Designing an antibody Fv against a Bet v I/Major latex protein domain

A tyrosine stands on a helix of the target, among acidic side chains and near loops that carry an arginine, a histidine and an aspartate. This site belongs to a Bet v I/Major latex protein domain-containing protein from Fungi incertae sedis. Every structure and binding outcome here comes from computation rather than experiment.

Target: MSVTRVVESRVIDAPIDIVWPFVRSVELSFWRAVKSVEVKGSASEVGSTRKISFHDGAVQEVKIVELSDLTHSVSYDFIEAEPAVDFMSALHTISLRKVTANNATFVEWSAEFSSDAQLAVIEDSRYKRLEGLEDLAKAVAKK

Starting Fv: VH: QVQLVQSGAEVKKPGASVKVSCKASGYIIRGEYIHWVRQAPGQGLEWMGYIHTIASRAKYNEKFKGKATMTSDTSASTAYMELSSLRSDDTAVYYCARSTSSDMPFDYWGQGTTVTVSS VL: DIVMTQSPSTLSASVGDRVTITCKASQSIDDRLAWYQQKPGKAPKLLISDDGTVASGVPSRFSGSGSGTEFTLTISSLQPDDFATYFCQQSYDVHWTFGQGTKLEIK

In silico complex, binder last:
Amino acid sequence: MSVTRVVESRVIDAPIDIVWPFVRSVELSFWRAVKSVEVKGSASEVGSTRKISFHDGAVQEVKIVELSDLTHSVSYDFIEAEPAVDFMSALHTISLRKVTANNATFVEWSAEFSSDAQLAVIEDSRYKRLEGLEDLAKAVAKK
Amino acid sequence: QVQLVQSGAEVKKPGASVKVSCKASGYIIRGEYIHWVRQAPGQGLEWMGYIHTIASRAKYNEKFKGKATMTSDTSASTAYMELSSLRSDDTAVYYCARSTSSDMPFDYWGQGTTVTVSS
Amino acid sequence: DIVMTQSPSTLSASVGDRVTITCKASQSIDDRLAWYQQKPGKAPKLLISDDGTVASGVPSRFSGSGSGTEFTLTISSLQPDDFATYFCQQSYDVHWTFGQGTKLEIK
Repeated sequence: MSVTRVVESRVIDAPIDIVWPFVRSVELSFWRAVKSVEVKGSASEVGSTRKISFHDGAVQEVKIVELSDLTHSVSYDFIEAEPAVDFMSALHTISLRKVTANNATFVEWSAEFSSDAQLAVIEDSRYKRLEGLEDLAKAVAKK
Repeated sequence: QVQLVQSGAEVKKPGASVKVSCKASGYIIRGEYIHWVRQAPGQGLEWMGYIHTIASRAKYNEKFKGKATMTSDTSASTAYMELSSLRSDDTAVYYCARSTSSDMPFDYWGQGTTVTVSS
Repeated sequence: DIVMTQSPSTLSASVGDRVTITCKASQSIDDRLAWYQQKPGKAPKLLISDDGTVASGVPSRFSGSGSGTEFTLTISSLQPDDFATYFCQQSYDVHWTFGQGTKLEIK
């Protein structure tokens, strides 16, 4: 099956060591759409899950499948949602790289969807990632 | 400059239906949500639901499920709300409003469409 | 639904006065409250976003404060153009309910 990929990115004016803690646990608490999160298993470890509740009443459960403090990258897999979503699978990745010229952080947030994901899913995902990256920048700036 | 322009006032009889339009202009935006808000005469504001203009996916306030149907036509940059089985207590001003996420704030509003239901 | 209760329902004040309008939530909504101004026969206009930011083009005399269950809108020096009805709206839970409104009348 072909894979449909969404990638959005942003430069955040803060050192990578300041930004990484906001994203590595995949709690996404910087994102204003997120109302609450429940972590099951050992926090911030591969195999642990999050049940993320959104302010609009949606709930999604995801699992951390890859985490590297060396490369500043975390990947999490879609498990299930209420209400149901219009795709079979999604693999998400948040990765950071240092922008050495001004000690800033390049953040990339991607998803790889199953081929049954339609244009509406892709465009919704793109917009939501842009929103989340803006909120990440704001949350970091408060520190 | 972002603008939301709504269709003109409607006078309807009980039992009829009405379709209100909300045309967006002056911007290019991804994932735009168009919300519908009702204001009965002399009353406050009540959220009715939204339509995601790209996904064509609606979410309704439970109070208005079965009464309101929200749709969009992306090629025309227009959102629609149809009210069915009109009653006199459906007399109100109906506003469309924009947000860039499924939550708030509503940063741009249409001018409102007065729907009058009279016997 | 989260009930938003505004006080006072009607407020009379003179040009130049400092006025405050209160909005109380039936449960904690963190900081997720927006303020709107509505003049007779017009659509509401966003004043304060639900992150506390003053909206573009809104005069600096308008400010919002509060968190949890109690929020205030302050007009530091009332102007004739500020005669309107003011609404709060929560963005914490679905249905995103509005307060009942506060009518500001200029003496």

Numbering runs sequentially along each chain. Binder residues are marked VH or VL, and unmarked numbered residues belong to the target. Each variant is built on and compared with the template, the best design so far.

1. VH Ile54, in CDR-H2, only grazes the target's Glu123. With isoleucine 54 to tyrosine, would the binder be predicted to hold on more firmly? No, about as firmly as before, so the template stays. The ring rests against Leu119 and Glu123, but VL Asp50 loses a backbone hydrogen bond to Arg32 and VL Asp51 its salt bridge to Lys138. Gains and losses may cancel.

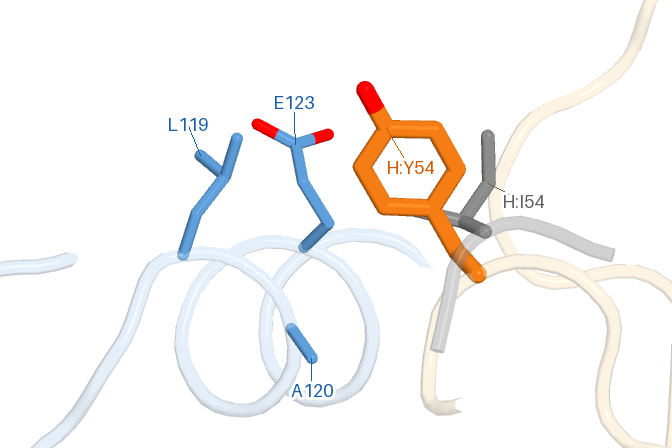
VH isoleucine 54 to tyrosine, with the old side chain gray, the new one orange, and target Leu119, Ala120 and Glu123 blue. Only one of the repeated predictions is pictured each time, with dashes for its possible hydrogen bonds; the text counts only contacts that most of the models share.

2. VL Arg32, in CDR-L1, lies against the target's His55 and Arg32, hydrogen-bonding to the latter's backbone despite their like charges. Does VL arginine 32 to aspartate improve predicted binding? No, it makes it far worse. The complex cannot be modelled reliably, so the new contacts are unknown. Aspartate may be too short to supply the packing, however attractive its charge looks.

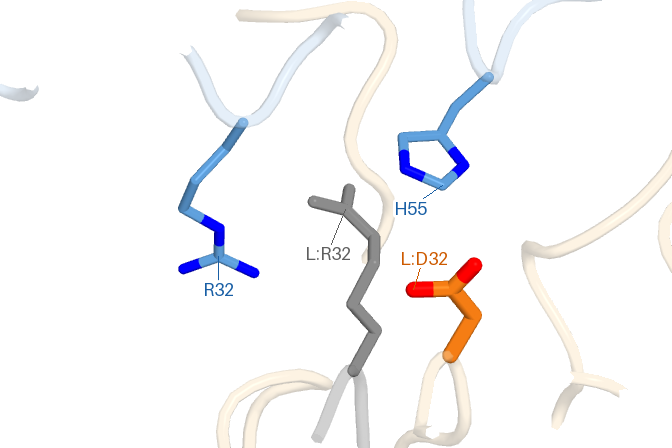
VL arginine 32 to aspartate, beside target Arg32 and His55.

3. VL Tyr92, in CDR-L3, leans on Lys35 and His55, and its backbone hydrogen-bonds to His55. Where does the tyrosine 92 to leucine variant stand in predicted binding? Far behind the template. No trustworthy arrangement of the complex emerges. A plausible inference is that a branched aliphatic side chain cannot replace a flat ring on this surface.

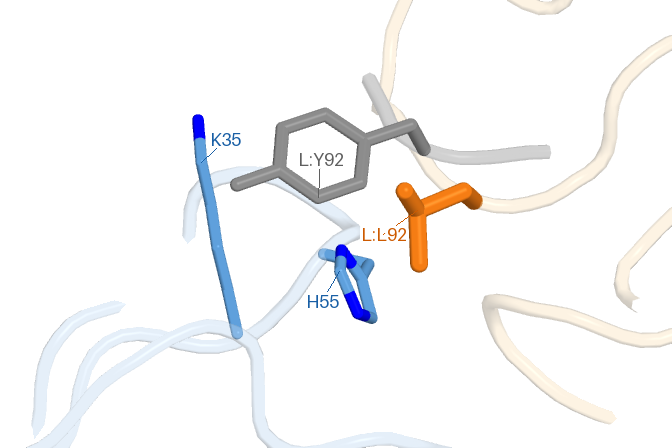
VL tyrosine 92 to leucine, beside target Lys35 and His55.

4. VH Gly31, in CDR-H1, brushes Tyr127, while VH His52, in CDR-H2, hydrogen-bonds to Asp124. Is glycine 31 to phenylalanine with histidine 52 to tyrosine enhancing, neutral or detrimental for computed affinity? Enhancing, and this variant becomes the template. VH Phe31 meets Glu123, and VH Tyr52 both bonds to and presses on Asp124, although VH Arg30 leaves Tyr127. The larger side chains probably cover the helix better, but neither mutation can be credited alone.

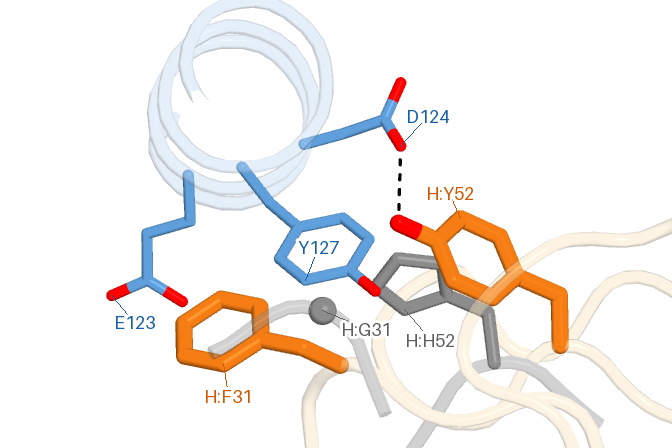
VH glycine 31 to phenylalanine and histidine 52 to tyrosine, with target Glu123, Asp124 and Tyr127.

5. VL Arg32 still touches His55 and bonds to the backbone of the target's Arg32, close to its positive charge. Is the VL arginine 32 to tyrosine variant predicted to be a stronger binder? Yes, stronger, and it is carried forward. Tyrosine keeps the backbone bond, packs against both residues and hydrogen-bonds to His55. Elsewhere, VH Tyr33 and VH Tyr50 gain hydrogen bonds to Asp56, while VH Arg57 loses a salt bridge to Asp86. The neutral ring likely preserves reach while removing repulsion.

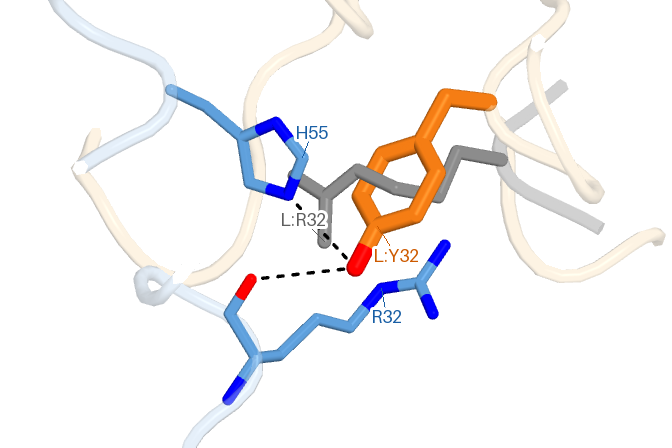
VL arginine 32 to tyrosine, beside target Arg32 and His55.

6. VH Ala55, in CDR-H2, makes no lasting contact with the target. What is the predicted consequence of alanine 55 to leucine for engagement? Probably no change, and the template keeps alanine. Leucine reaches Ala120, Val121 and Asp124, while CDR-H3 gains contacts with Tyr127, Asp56 and Arg32 and loses some with Glu131. The contacts do not clearly explain why the extra packing brings no benefit.

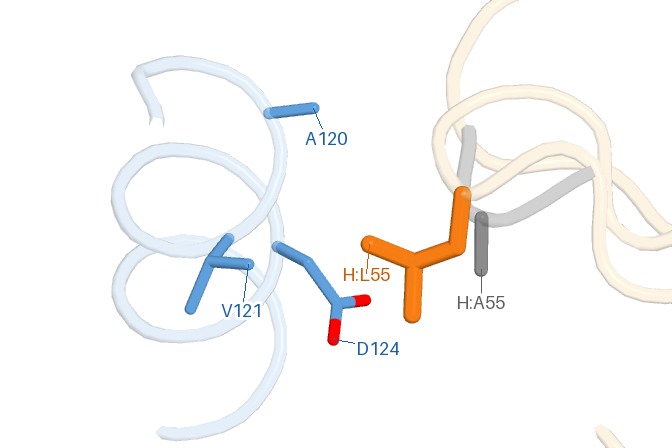
VH alanine 55 to leucine, with target Ala120, Val121 and Asp124.

7. VH Ser101, in CDR-H3, hydrogen-bonds to Glu131, and VH Ala55 still lacks a steady partner. With serine 101 to valine and alanine 55 to leucine together, would the modelled hold be firmer? Yes, firmer, and both mutations enter the template. VH Leu55 packs as in the previous variant, and VH Val101 sits against Tyr127, Lys128 and Glu131, though some hydrogen bonds to the last two disappear. Since leucine alone is neutral, valine appears to make the difference, at least alongside it, perhaps by covering the aromatic ring and the hydrocarbon stems of the charged residues.

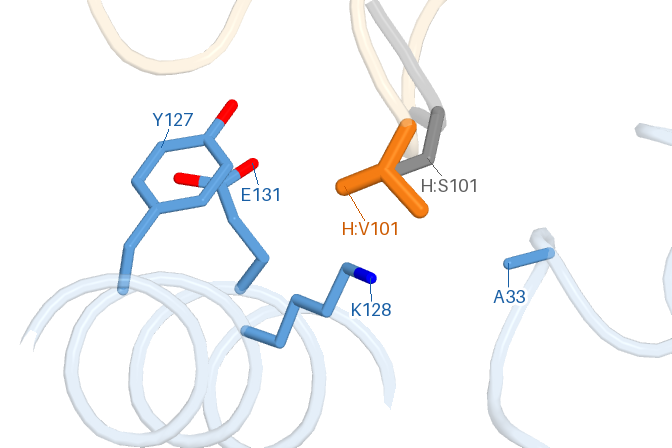
VH serine 101 to valine, with target Ala33, Tyr127, Lys128 and Glu131.

8. VL Tyr92 retains its packing against Lys35 and His55 and its backbone bond to His55. Does tyrosine 92 to histidine improve predicted binding? No, it is roughly neutral, and tyrosine stays. Histidine reproduces the same contacts. Set beside the leucine result, this suggests that a flat ring matters more here than the tyrosine hydroxyl.

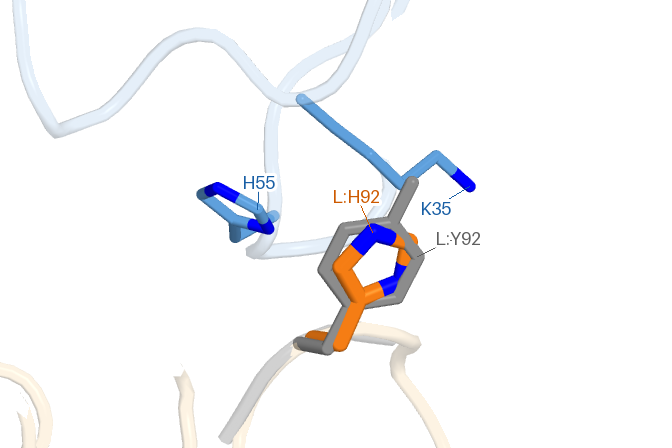
VL tyrosine 92 to histidine, beside target Lys35 and His55.

9. VH Val101 touches Tyr127, Lys128 and Glu131. Where does valine 101 to isoleucine leave computed binding? Level with the template, which keeps valine. Isoleucine holds the same partners and also reaches Ala33. There seems to be room for another carbon, but little to gain from it.

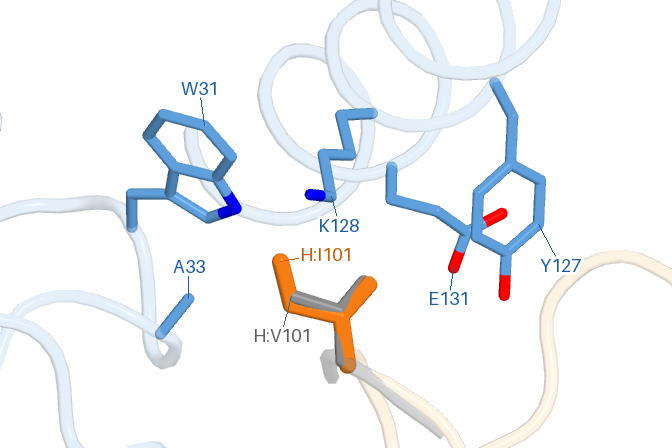
VH valine 101 to isoleucine, with target Trp31, Ala33, Tyr127, Lys128 and Glu131.

10. VH Phe31 now spans Glu123, Asp124 and Tyr127, and VH Ser102, in CDR-H3, hydrogen-bonds to Glu131. How should phenylalanine 31 to methionine with serine 102 to glutamate be classed for predicted affinity? Strongly detrimental. Methionine misses Asp124, and glutamate lies against the similarly charged Asp56. That aspartate loses its hydrogen bonds with VH Tyr33 and VH Tyr50, though its backbone gains one from VH Lys59. Repulsion is a likely contributor, but the two mutations are not tested separately.

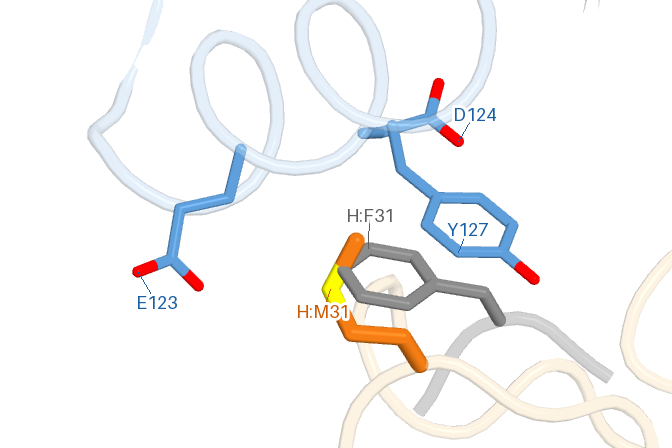
VH phenylalanine 31 to methionine, with target Glu123, Asp124 and Tyr127.

11. VL Asp31, in CDR-L1, forms a salt bridge with the target's Arg32. Is the aspartate 31 to tryptophan variant expected to bind more strongly? No, about as well, and it is set aside. Tryptophan finds no stable partner, and VL Tyr32 loses its hold on the target's Arg32. That arginine instead pairs with VH Asp103 and the backbone of VH Ser102, which may compensate.

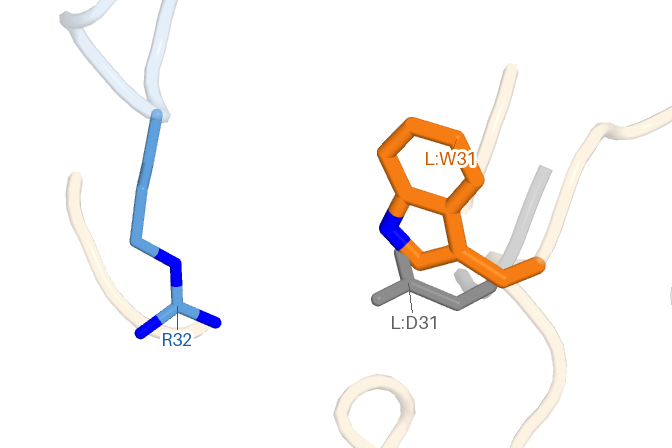
VL aspartate 31 to tryptophan, with target Arg32.

12. VH Tyr52 bonds to Asp124 and rests on it and Lys128, while VH Ser102 bonds to Glu131. What should tyrosine 52 to aspartate with serine 102 to histidine do to engagement? The prediction is much weaker engagement. VH His102 touches Glu131 and bonds to Asp135, but VH Asp52 has no consistent contact, and VH Arg30, VH Leu55 and VH Val101 each lose a hold on the helix. Trading a ring for an acid near Asp124 may loosen this region, though histidine could share the blame.

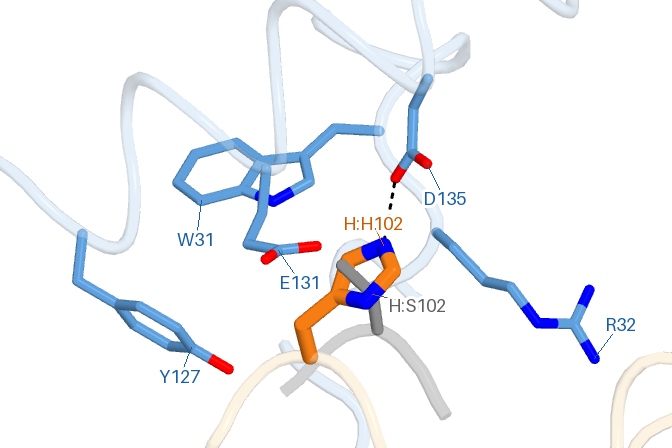
VH serine 102 to histidine, with target Trp31, Arg32, Tyr127, Glu131 and Asp135.

13. VH Arg57, in CDR-H2, bonds to the Ala84 backbone and again pairs with Asp86, while VL Tyr32 packs against and bonds to the target's Arg32 and His55. Would VH arginine 57 to leucine with VL tyrosine 32 to histidine give a firmer predicted hold? No, about the same, so neither is kept. Leucine settles on Pro83, and histidine retains only the His55 contacts. The lost interactions may be dispensable, or offset by the new packing.

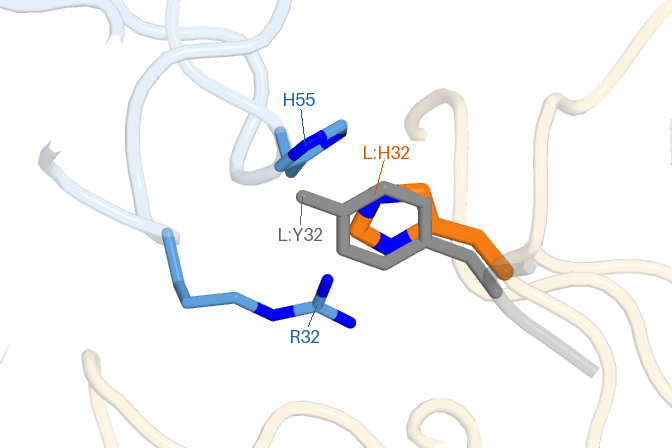
VL tyrosine 32 to histidine, beside target Arg32 and His55.

14. VH Leu55 covers Ala120, Val121 and Asp124, and VH Ser102 bonds to Glu131. Does leucine 55 to lysine with serine 102 to lysine improve modelled binding? No, it makes it far worse. VH Lys55 leaves the helix and merely skims Asp86. VH Lys102 touches Glu131 and bonds to it through the binder's backbone, without a salt bridge. Both charges may be poorly accommodated despite the acidic neighbours, but their separate costs are unknown.

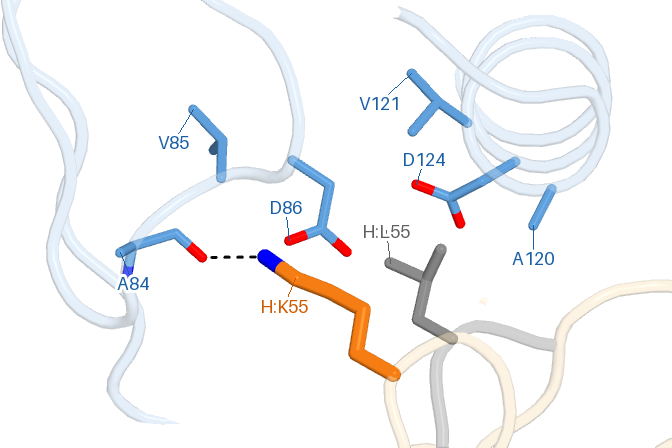
VH leucine 55 to lysine, with target Asp86, Ala120, Val121 and Asp124.

15. VH Ile54 now sits against Ala120 and Asp124. Where does isoleucine 54 to tyrosine stand in predicted binding on this template? Behind it. The ring adds contact with Glu123, but VH Arg30 loses its salt bridge there, VH Leu55 leaves Val121 and VH Val101 leaves Glu131. A mutation that is neutral in the starting design may be too bulky once its neighbours have grown.

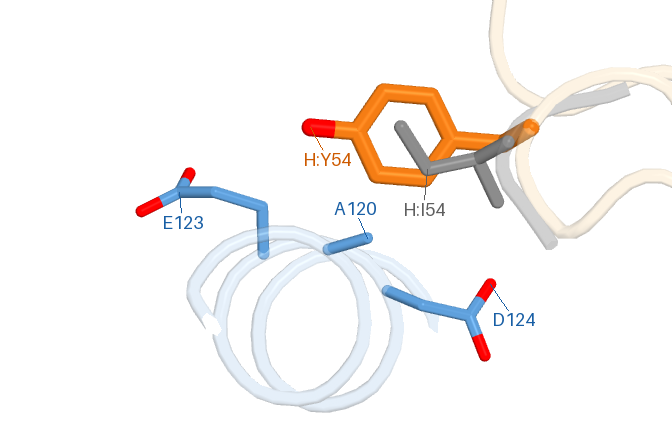
VH isoleucine 54 to tyrosine, with target Ala120, Glu123 and Asp124.

16. VH Val101 lies against Tyr127, Lys128 and Glu131, and VH Ser102 bonds to Glu131. Is valine 101 to serine with serine 102 to arginine enhancing, neutral or detrimental for computed affinity? Detrimental. VH Ser101 hardly reaches Tyr127 and Glu131. VH Arg102 touches Phe54 and forms a salt bridge with Asp56, but sits near the positive Lys128, and VH Tyr33 loses Asp56. Lost valine packing would fit the earlier variants, although arginine may also contribute.

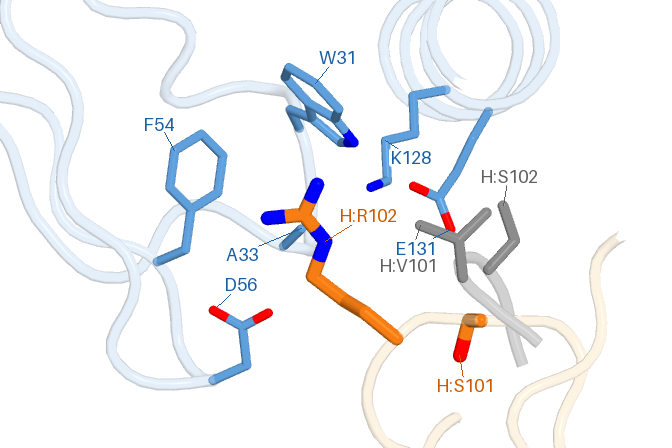
VH valine 101 to serine and serine 102 to arginine, with the old binder laid onto the new pose near target Phe54, Asp56, Lys128 and Glu131.

The best design is variant 7, predicted to bind far better than the start. It carries VH Phe31, VH Tyr52, VH Leu55, VH Val101 and VL Tyr32.

Final Fv: VH: QVQLVQSGAEVKKPGASVKVSCKASGYIIRFEYIHWVRQAPGQGLEWMGYIYTILSRAKYNEKFKGKATMTSDTSASTAYMELSSLRSDDTAVYYCARSTVSDMPFDYWGQGTTVTVSS VL: DIVMTQSPSTLSASVGDRVTITCKASQSIDDYLAWYQQKPGKAPKLLISDDGTVASGVPSRFSGSGSGTEFTLTISSLQPDDFATYFCQQSYDVHWTFGQGTKLEIK

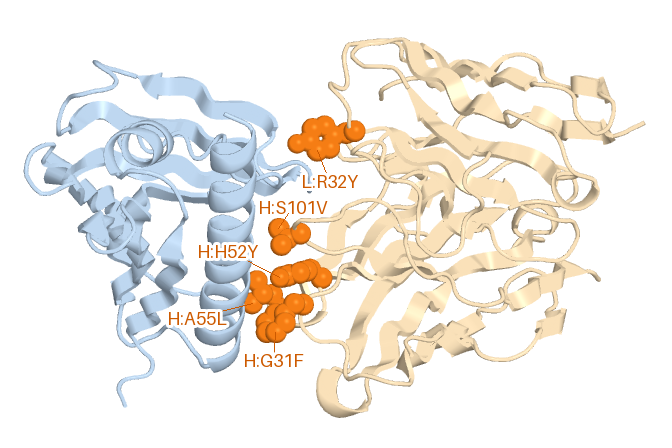
The whole final complex, with the target pale blue, the binder pale orange and the side chains that differ from the start as orange spheres.

Along the target's helix, the predictions favor uncharged packing: aromatic rings at VH 31 and 52, supported as a pair, and valine or isoleucine at VH 101 against Tyr127. In that setting, isoleucine suits VH 54 better than tyrosine, and leucine fits VH 55 without helping alone. Around the target's Arg32, Lys35 and His55, they favor tyrosine at VL 32 and tyrosine or histidine at VL 92. VH Tyr33 and VH Tyr50 hold Asp56, while VH Arg30, VL Asp50 and VL Asp93 supply salt bridges, though none of these is varied.

The predictions argue against aspartate at VL 32 and leucine at VL 92. They also favor keeping serine at VH 102 and avoiding aspartate at VH 52 and lysine at VH 55, although that evidence comes only from paired mutations. On this charged surface, a nearby opposite charge is too little reason to give up a side chain that packs well.